Target, a phosphoesterase: MNLPLKIGILSDTHGFIHPHIVSLFSQCDIVVHAGDIVDEKTLSVLTPKQKLVAVQGNNDSHLVQLKTTELLDLPGGTLVVNHGHMYGQRHPSHSSLREAHPNAKMIVYGHTHKQLIEQDTSPWVVNPGAAGSTRNHGSSKCLLLTIKSAQNWHIEPYNFNEL

Starting design, a 74-residue minibinder: MELIVEKTIPVEVKVKGKIKERLIFVGKLKIGEKEIPLVMLANKNGNPLYMKVAEKEEREEAIKELIEFYEKYN

The two are predicted to dock like this:
Amino acid sequence: MNLPLKIGILSDTHGFIHPHIVSLFSQCDIVVHAGDIVDEKTLSVLTPKQKLVAVQGNNDSHLVQLKTTELLDLPGGTLVVNHGHMYGQRHPSHSSLREAHPNAKMIVYGHTHKQLIEQDTSPWVVNPGAAGSTRNHGSSKCLLLTIKSAQNWHIEPYNFNEL
Amino acid sequence: MELIVEKTIPVEVKVKGKIKERLIFVGKLKIGEKEIPLVMLANKNGNPLYMKVAEKEEREEAIKELIEFYEKYN
Repeated sequence: MNLPLKIGILSDTHGFIHPHIVSLFSQCDIVVHAGDIVDEKTLSVLTPKQKLVAVQGNNDSHLVQLKTTELLDLPGGTLVVNHGHMYGQRHPSHSSLREAHPNAKMIVYGHTHKQLIEQDTSPWVVNPGAAGSTRNHGSSKCLLLTIKSAQNWHIEPYNFNEL
Repeated sequence: MELIVEKTIPVEVKVKGKIKERLIFVGKLKIGEKEIPLVMLANKNGNPLYMKVAEKEEREEAIKELIEFYEKYN
């Protein structure tokens, strides 16, 4: 993989997506969808240069081809993707996620529609928020991960407000 | 990438108990050689809010779902 590596991270599209996320992620090498896709046709507008990775959310049992957990081996460590719905209905336990994947560098989950970046404890735990759901109060959210080296991972939150 | 608009449909939506004007764009998203049919909700100034992938035969239902989604959560 050539560096810097750009990884677009989104979740909870529920069949709808903000066009600015589509445009931003077309410049990424990898896109990670943390689940609750609902309508798989939405994945067709996500066009990373190298790879699209998606997992099932709690509303995706019909997408039988998707796993519940995916692992990406990246420069500097493993990125784990799991929607998180099996670790609590409203607020997945970050300690439970970390216990399930103790050797990961970063764990990506979704489900709560709440964007967060927690890097104080290893593994890191992040949630991109919702790219399509209005539980974000009308604002679509995602994360951009830039890997400049094995020791330099940078995470930027994005928020696309109504104009 | 490029949005190709085939039709624009002015619609009314109910937001916080008030009727507001919005636009539906019907068309396709061109990504390289791929063309992906979709519908898009935009504000009255044409700024995009949400889009949904929909084949031509799905467009009427997709517009309904997009408006219902927007009204429910805004």

The site centred on the target's Gly15 to His18 loop and the helical residues Pro19, Val22 and Val45. Lys41 and Thr47 lay around this patch, and the Gly132 to Thr134 loop and C-terminal Glu162 and Leu163 formed another flank. The binder laid its strand 5 across the middle, with its Met51 making a backbone hydrogen bond to the target's Ile17, while its helix reached the flank. All structures and binding effects described here were computed, not measured.

R22L, in binder strand 2, left predicted binding unchanged. Arg22 had only grazed the target's Glu162, and leucine made no lasting contact. The binder's Lys20 formed a salt bridge to that glutamate, but the starting design remained the best so far.

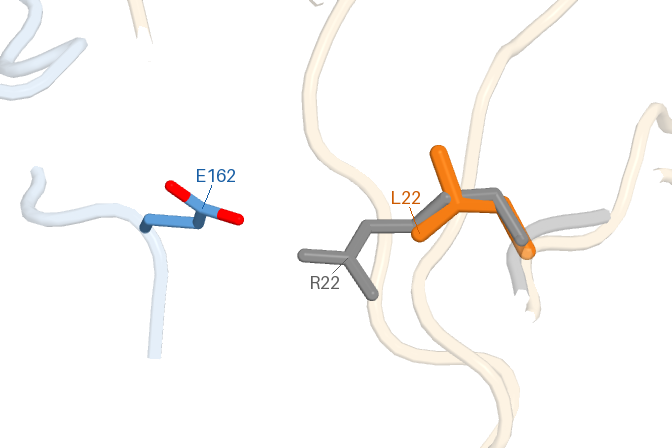
R22L beside Glu162, with the old side chain in gray, the new one in orange and target residues in blue. The close-ups each come from a single predicted structure, whose polar contacts are dashed; the text counts only contacts that most of the models share.

Y73E improved predicted binding and was carried forward. Near the end of the binder's helix, tyrosine had rested on the target's Thr134, whereas glutamate lay against Ser133. A flexible hydrogen-bond acceptor may suit this polar loop better than a bulky ring.

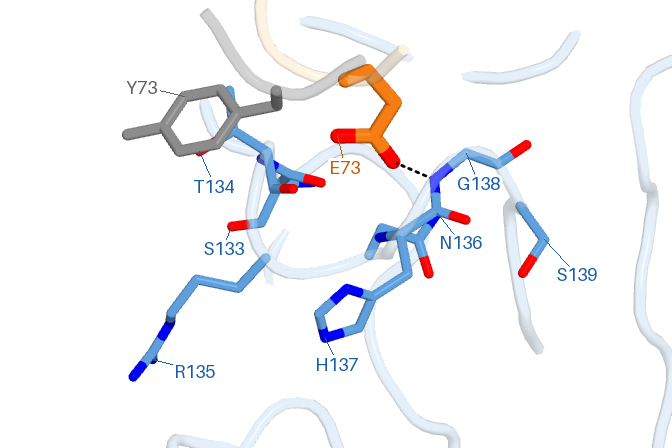
Y73E and the target loop from Ser133 to Ser139.

With I31L, in strand 3, predicted binding was unchanged. Leucine kept isoleucine's contact with the target's Thr47 and also reached Val45, but the substitution was not retained.

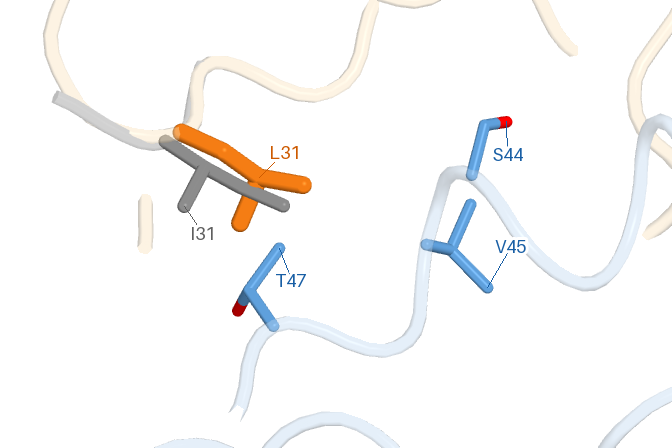
I31L with the target's Ser44, Val45 and Thr47.

M51F greatly reduced predicted binding. Methionine had nestled among the target's Ile17, Pro19, Val22 and Val45, and with phenylalanine the binder could not be placed reliably. A rigid ring probably could not fit where the slender, flexible chain had.

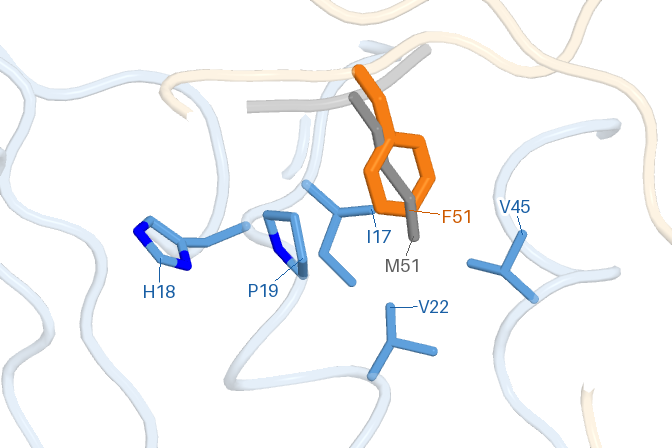
M51F among the target's Ile17, His18, Pro19, Val22 and Val45.

K34R, in strand 4, made no difference to predicted binding and was not kept. Lysine had brushed the target's Ser44, and arginine hydrogen-bonded to its backbone. A bond at the rim, competing with water, may be worth little.

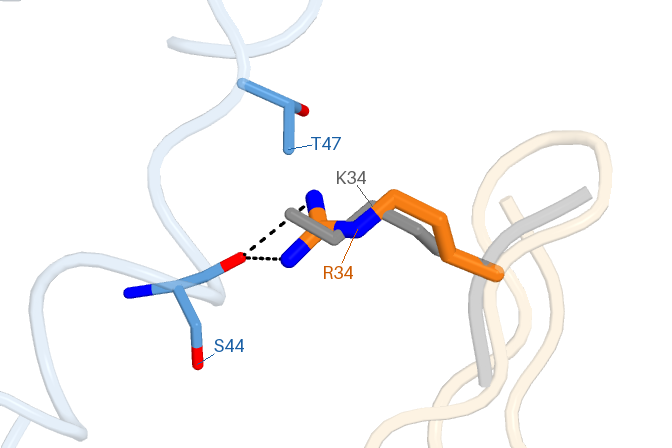
K34R near the target's Ser44 and Thr47.

Y50M improved predicted binding, and this mutant became the best design so far. Tyrosine on strand 5 had skimmed a broad stretch of the target without settling, while methionine packed against Phe16 and Ile17, a better hydrophobic fit by the look of it. The binder's Lys52 also gained a hydrogen bond to the target's Gly15 backbone, though its Asn43 lost one to Leu163.

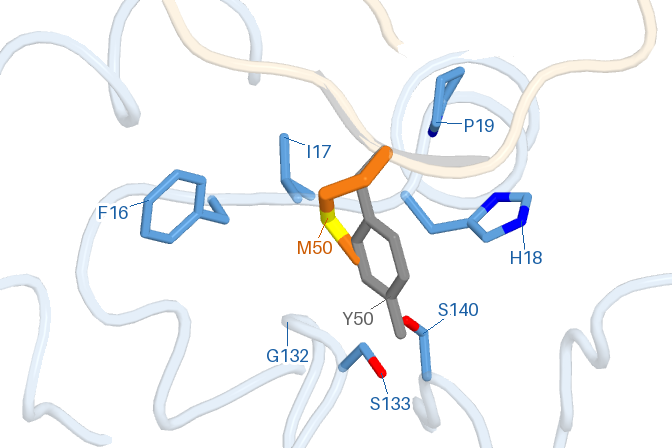
Y50M with the target's Phe16 to Pro19, Gly132, Ser133 and Ser140.

M51I+K52Q+E73T reduced predicted binding sharply. The binder adopted a different pose, with its Ile51 pairing with the backbone of the target's Gly15 instead of Ile17. Gln52 lay on the target's Lys41, giving up lysine's bonds to Gly15 and Asp39, and Thr73 left the Thr134 loop for the target's Val38. The central strand had changed register, but no single substitution could be blamed.

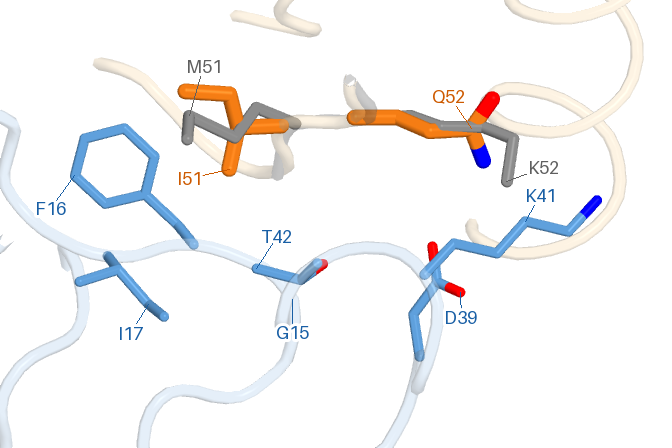
M51I and K52Q near the target's Gly15 to Ile17, Asp39, Lys41 and Thr42, with the old binder laid onto the new pose.

M40W, in strand 4, also produced a large reduction in predicted binding. Methionine had packed against the target's Pro19, but tryptophan found no stable contact, perhaps being too bulky for that spot. The binder's Lys52 lost its bond to Gly15 as well, and a new one from its Glu73 to Ser133 did not compensate.

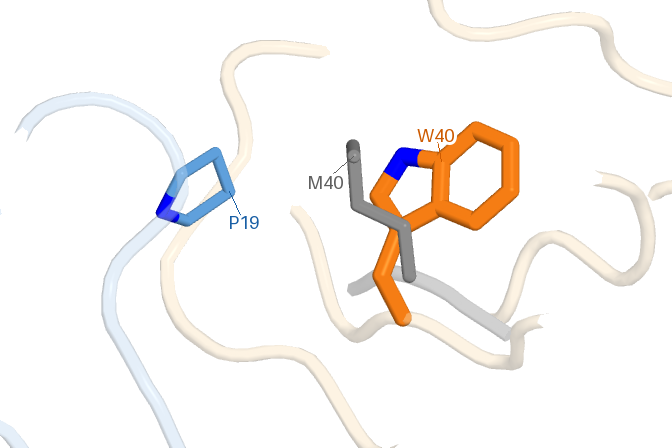
M40W beside the target's Pro19.

I31L, now in the design carrying Met50, again left predicted binding unchanged and was set aside. Leucine added the target's Val45 to Thr47 as before. The binder's Met1 gained a contact with Pro19 and its Pro48 a backbone hydrogen bond to His18, while its Phe69 came off Ser133.

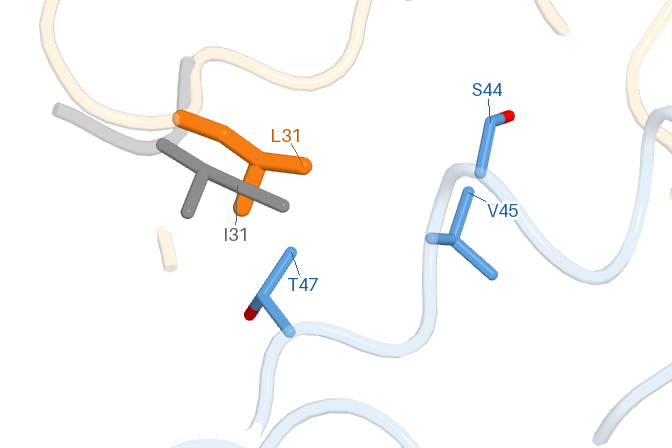
I31L in the Met50 design, with the target's Ser44, Val45 and Thr47.

With V53W, predicted binding was heavily reduced. Valine on strand 5 had sat against the target's Lys41, and the mutant gave no dependable pose. The much larger indole probably kept the strand from lying down on the target.

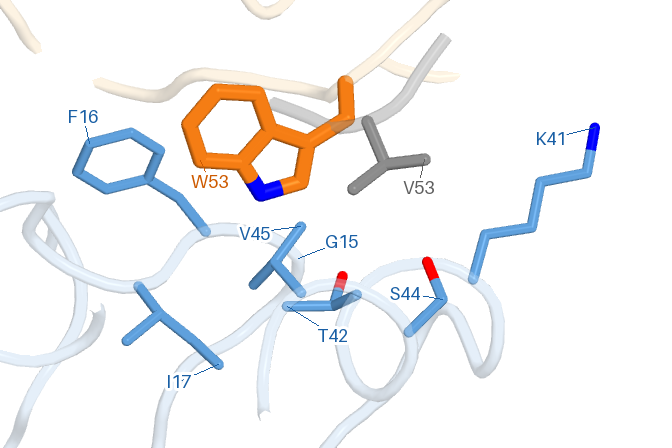
V53W with the target's Gly15 to Ile17, Lys41, Thr42, Ser44 and Val45.

Y70V, in the helix, improved predicted binding and was adopted. Tyrosine had packed against and hydrogen-bonded to the target's Glu162, whereas valine only grazed Leu163. The gain may have been indirect: the binder's Met50 and Phe69 both now packed on Leu163, as though removing the ring had made room for the target's tail.

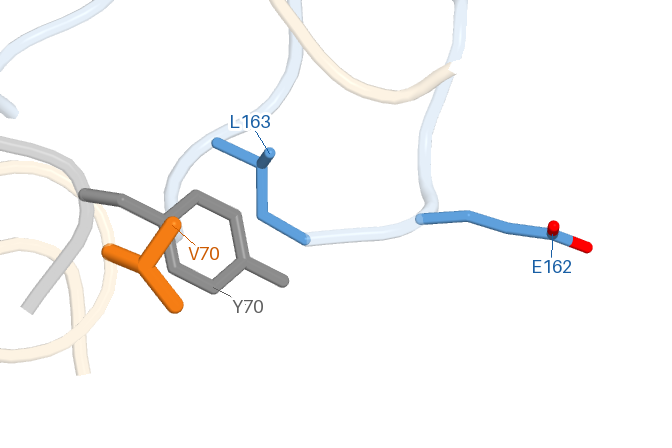
Y70V beside the target's Glu162 and Leu163.

V15I+I31L+L38I improved predicted binding, and all three substitutions were carried forward. The binder's Leu31 extended from the target's Thr47 to both Val22 and Val45. Ile15, in strand 1, came just within reach of Leu163, and position 38, in strand 4, stayed off the target. The binder's Met1 gained Pro19, while its Lys52 lost the salt bridge to Asp39. Fuller hydrophobic coverage is a plausible reason, but I31L alone had twice been neutral, so the credit belongs to the combination.

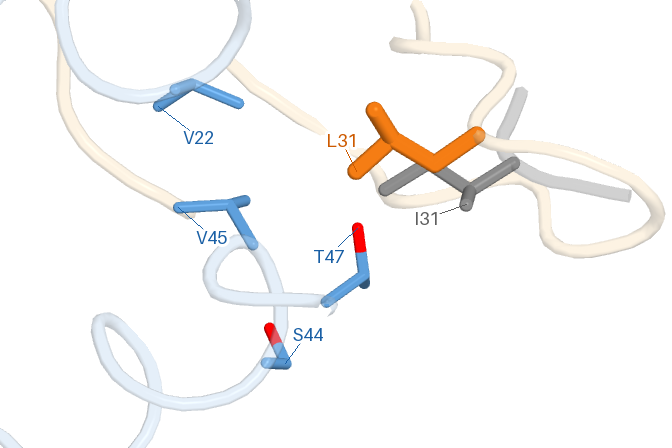
I31L with the target's Val22, Ser44, Val45 and Thr47.

K52L reduced predicted binding. Leucine still packed on the target's Phe16 but could not reproduce lysine's hydrogen bond to the Gly15 backbone, suggesting that the amine mattered as well as the aliphatic stem. The binder's Val70 and Glu73 also lost touch with Leu163.

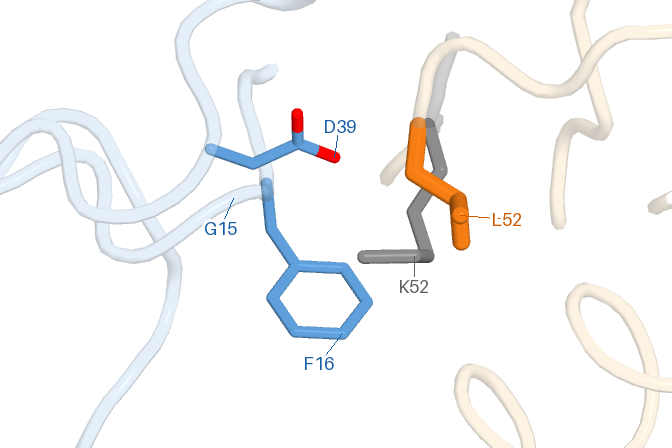
K52L near the target's Gly15, Phe16 and Asp39.

M51E caused a steep reduction in predicted binding. Glutamate kept the backbone bond to the target's Ile17 and packed on Ile17 and Pro19, but no longer reached Val22 or Val45. Placing a carboxylate in this hydrophobic patch was probably costly, even though the binder's Lys52 regained its salt bridge to Asp39.

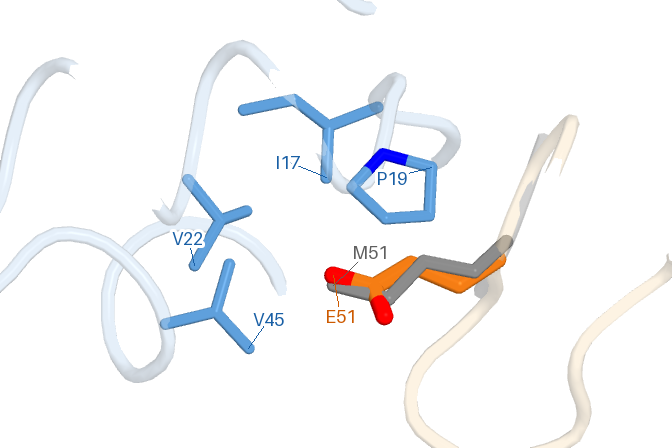
M51E among the target's Ile17, Pro19, Val22 and Val45.

L31I+M50Y+E73Y, restoring three starting residues, greatly reduced predicted binding. The binder's Ile31 lost the target's Val22. Tyr50 left Phe16 and Ile17 for Gly132, Ser133 and Ser140, hydrogen-bonding to the Gly138 backbone. Tyr73 still touched Thr134 but lacked glutamate's hydrogen bond to its backbone, and the helix lost its packing on Leu163. The result agreed with the earlier single substitutions at 50 and 73.

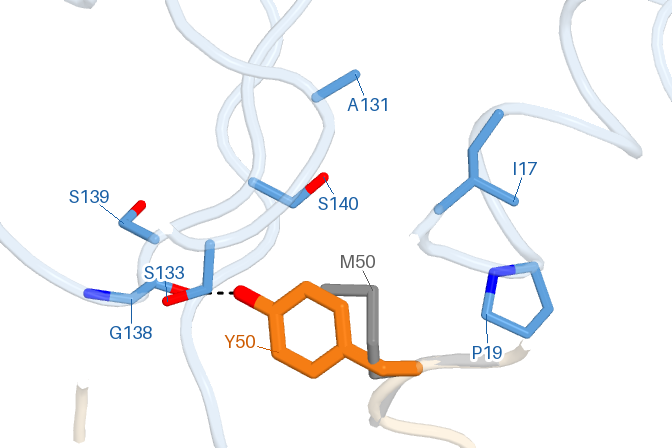
M50Y with the target's Ile17, Pro19, Ala131, Ser133 and Gly138 to Ser140.

For L31I+P48G+E73Y, predicted binding was reduced. The binder's Ile31 again lost the target's Val22, loop residue Gly48 barely met the Pro19 that proline had packed on, and Tyr73 merely skimmed the Thr134 loop. The fall was smaller than in the preceding mutant, consistent with the value of Met50, though the effect of P48G could not be separated.

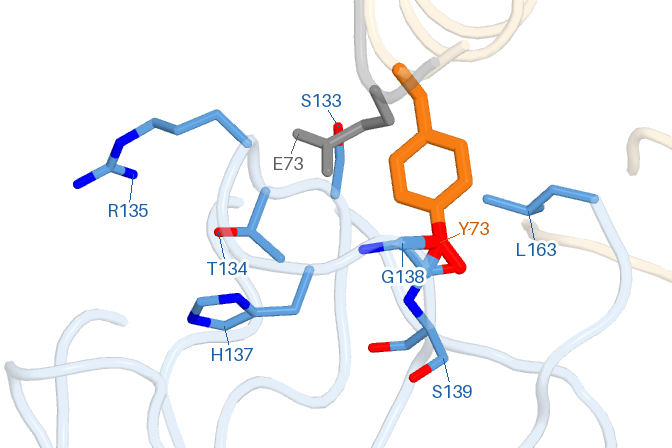
E73Y with the target's Ser133 to Arg135, His137 to Ser139 and Leu163.

L49I, in strand 5, left predicted binding unchanged and was not kept. Isoleucine added the target's Glu162 to leucine's contact with Leu163, while the binder's Phe69 and Val70 came off Leu163, and Phe69 off Gly132. Packing around the tail seemed able to rearrange at little cost.

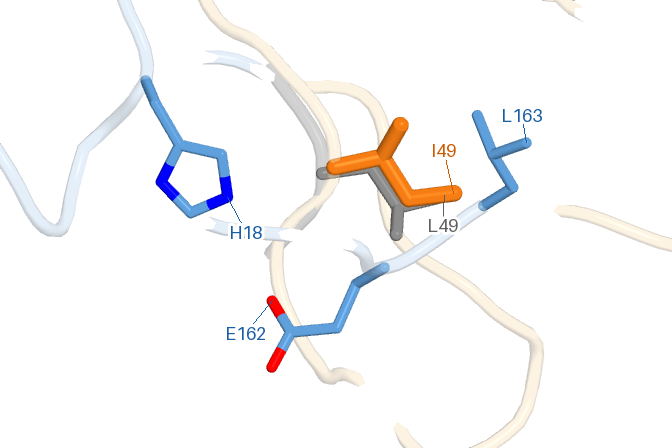
L49I with the target's His18, Glu162 and Leu163.

L29F, in strand 3, reduced predicted binding. Leucine had packed on the target's Val45, but phenylalanine lay on Val22. The binder's Leu31 lost Val22 and its Met1 lost Pro19, so the ring apparently crowded its neighbours.

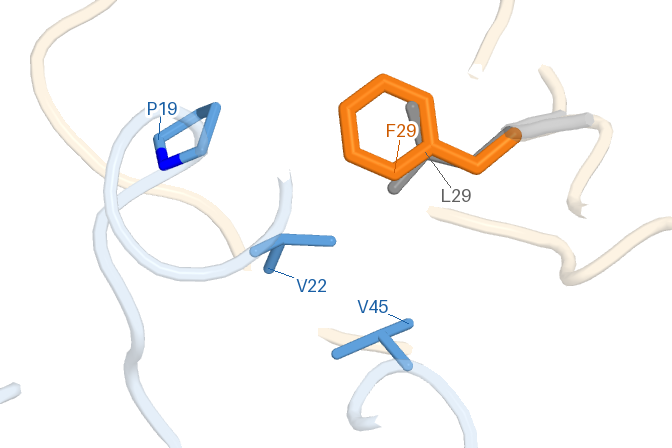
L29F near the target's Pro19, Val22 and Val45.

L31M+M51R+V53A reduced predicted binding severely. No reliable pose emerged to compare with the old packing of these binder residues on the target's Val22, Val45, Thr47 and Lys41. A charged arginine in the central hydrophobic patch is the likeliest cause, given M51E, but it was not tested alone.

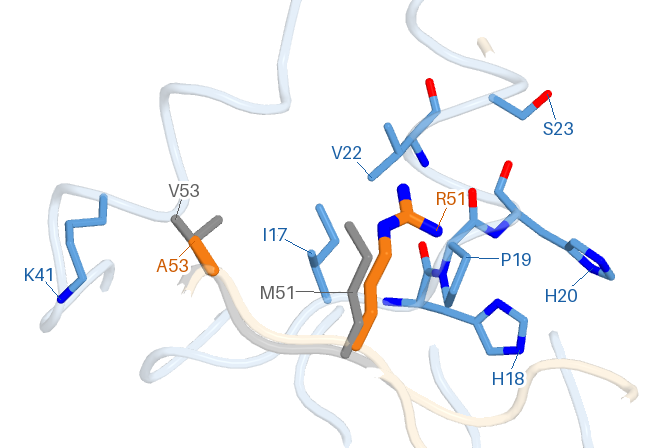
M51R and V53A laid onto the earlier pose, with the target's Ile17 to His20, Val22, Ser23 and Lys41.

The best design overall carried V15I+I31L+L38I+Y50M+Y70V+Y73E. Its predicted binding was greatly improved over the start, and its interface was modelled with confidence.

Final design: MELIVEKTIPVEVKIKGKIKERLIFVGKLKLGEKEIPIVMLANKNGNPLMMKVAEKEEREEAIKELIEFVEKEN

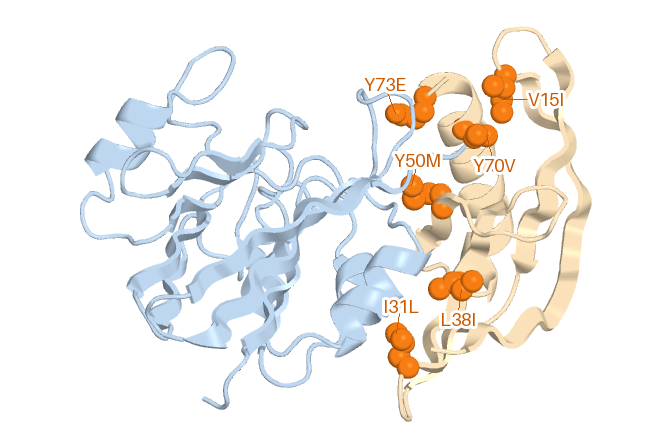
The final complex, with the target in pale blue, the binder in pale orange and side chains that differ from the start as orange spheres.

For this target, the predictions favor a binder strand paired with the Ile17 backbone and carrying flexible hydrophobic side chains: Met51 in the patch formed by Ile17, Pro19, Val22 and Val45, and Met50 against Phe16 and Ile17. They favor aliphatic residues around that centre, with the binder's Leu29 and Leu31 over Val45, Met40 on Pro19 and a small Val53 against Lys41. Binder position 52 appears to need a side chain like lysine, able to both lie on Phe16 and donate a hydrogen bond to the Gly15 backbone. On the helix, they favor a small residue at 70 beside the target's Leu163 and glutamate at 73 against the Ser133 and Thr134 loop. The helix's Leu66 and Phe69 on Phe16, and its Glu58 salt bridge to Lys41, persisted but were never varied. The things to avoid are charge at 51 and aromatic rings at 29, 40, 50, 51, 53, 70 and 73, while extra polar contacts at the rim brought no predicted benefit by themselves.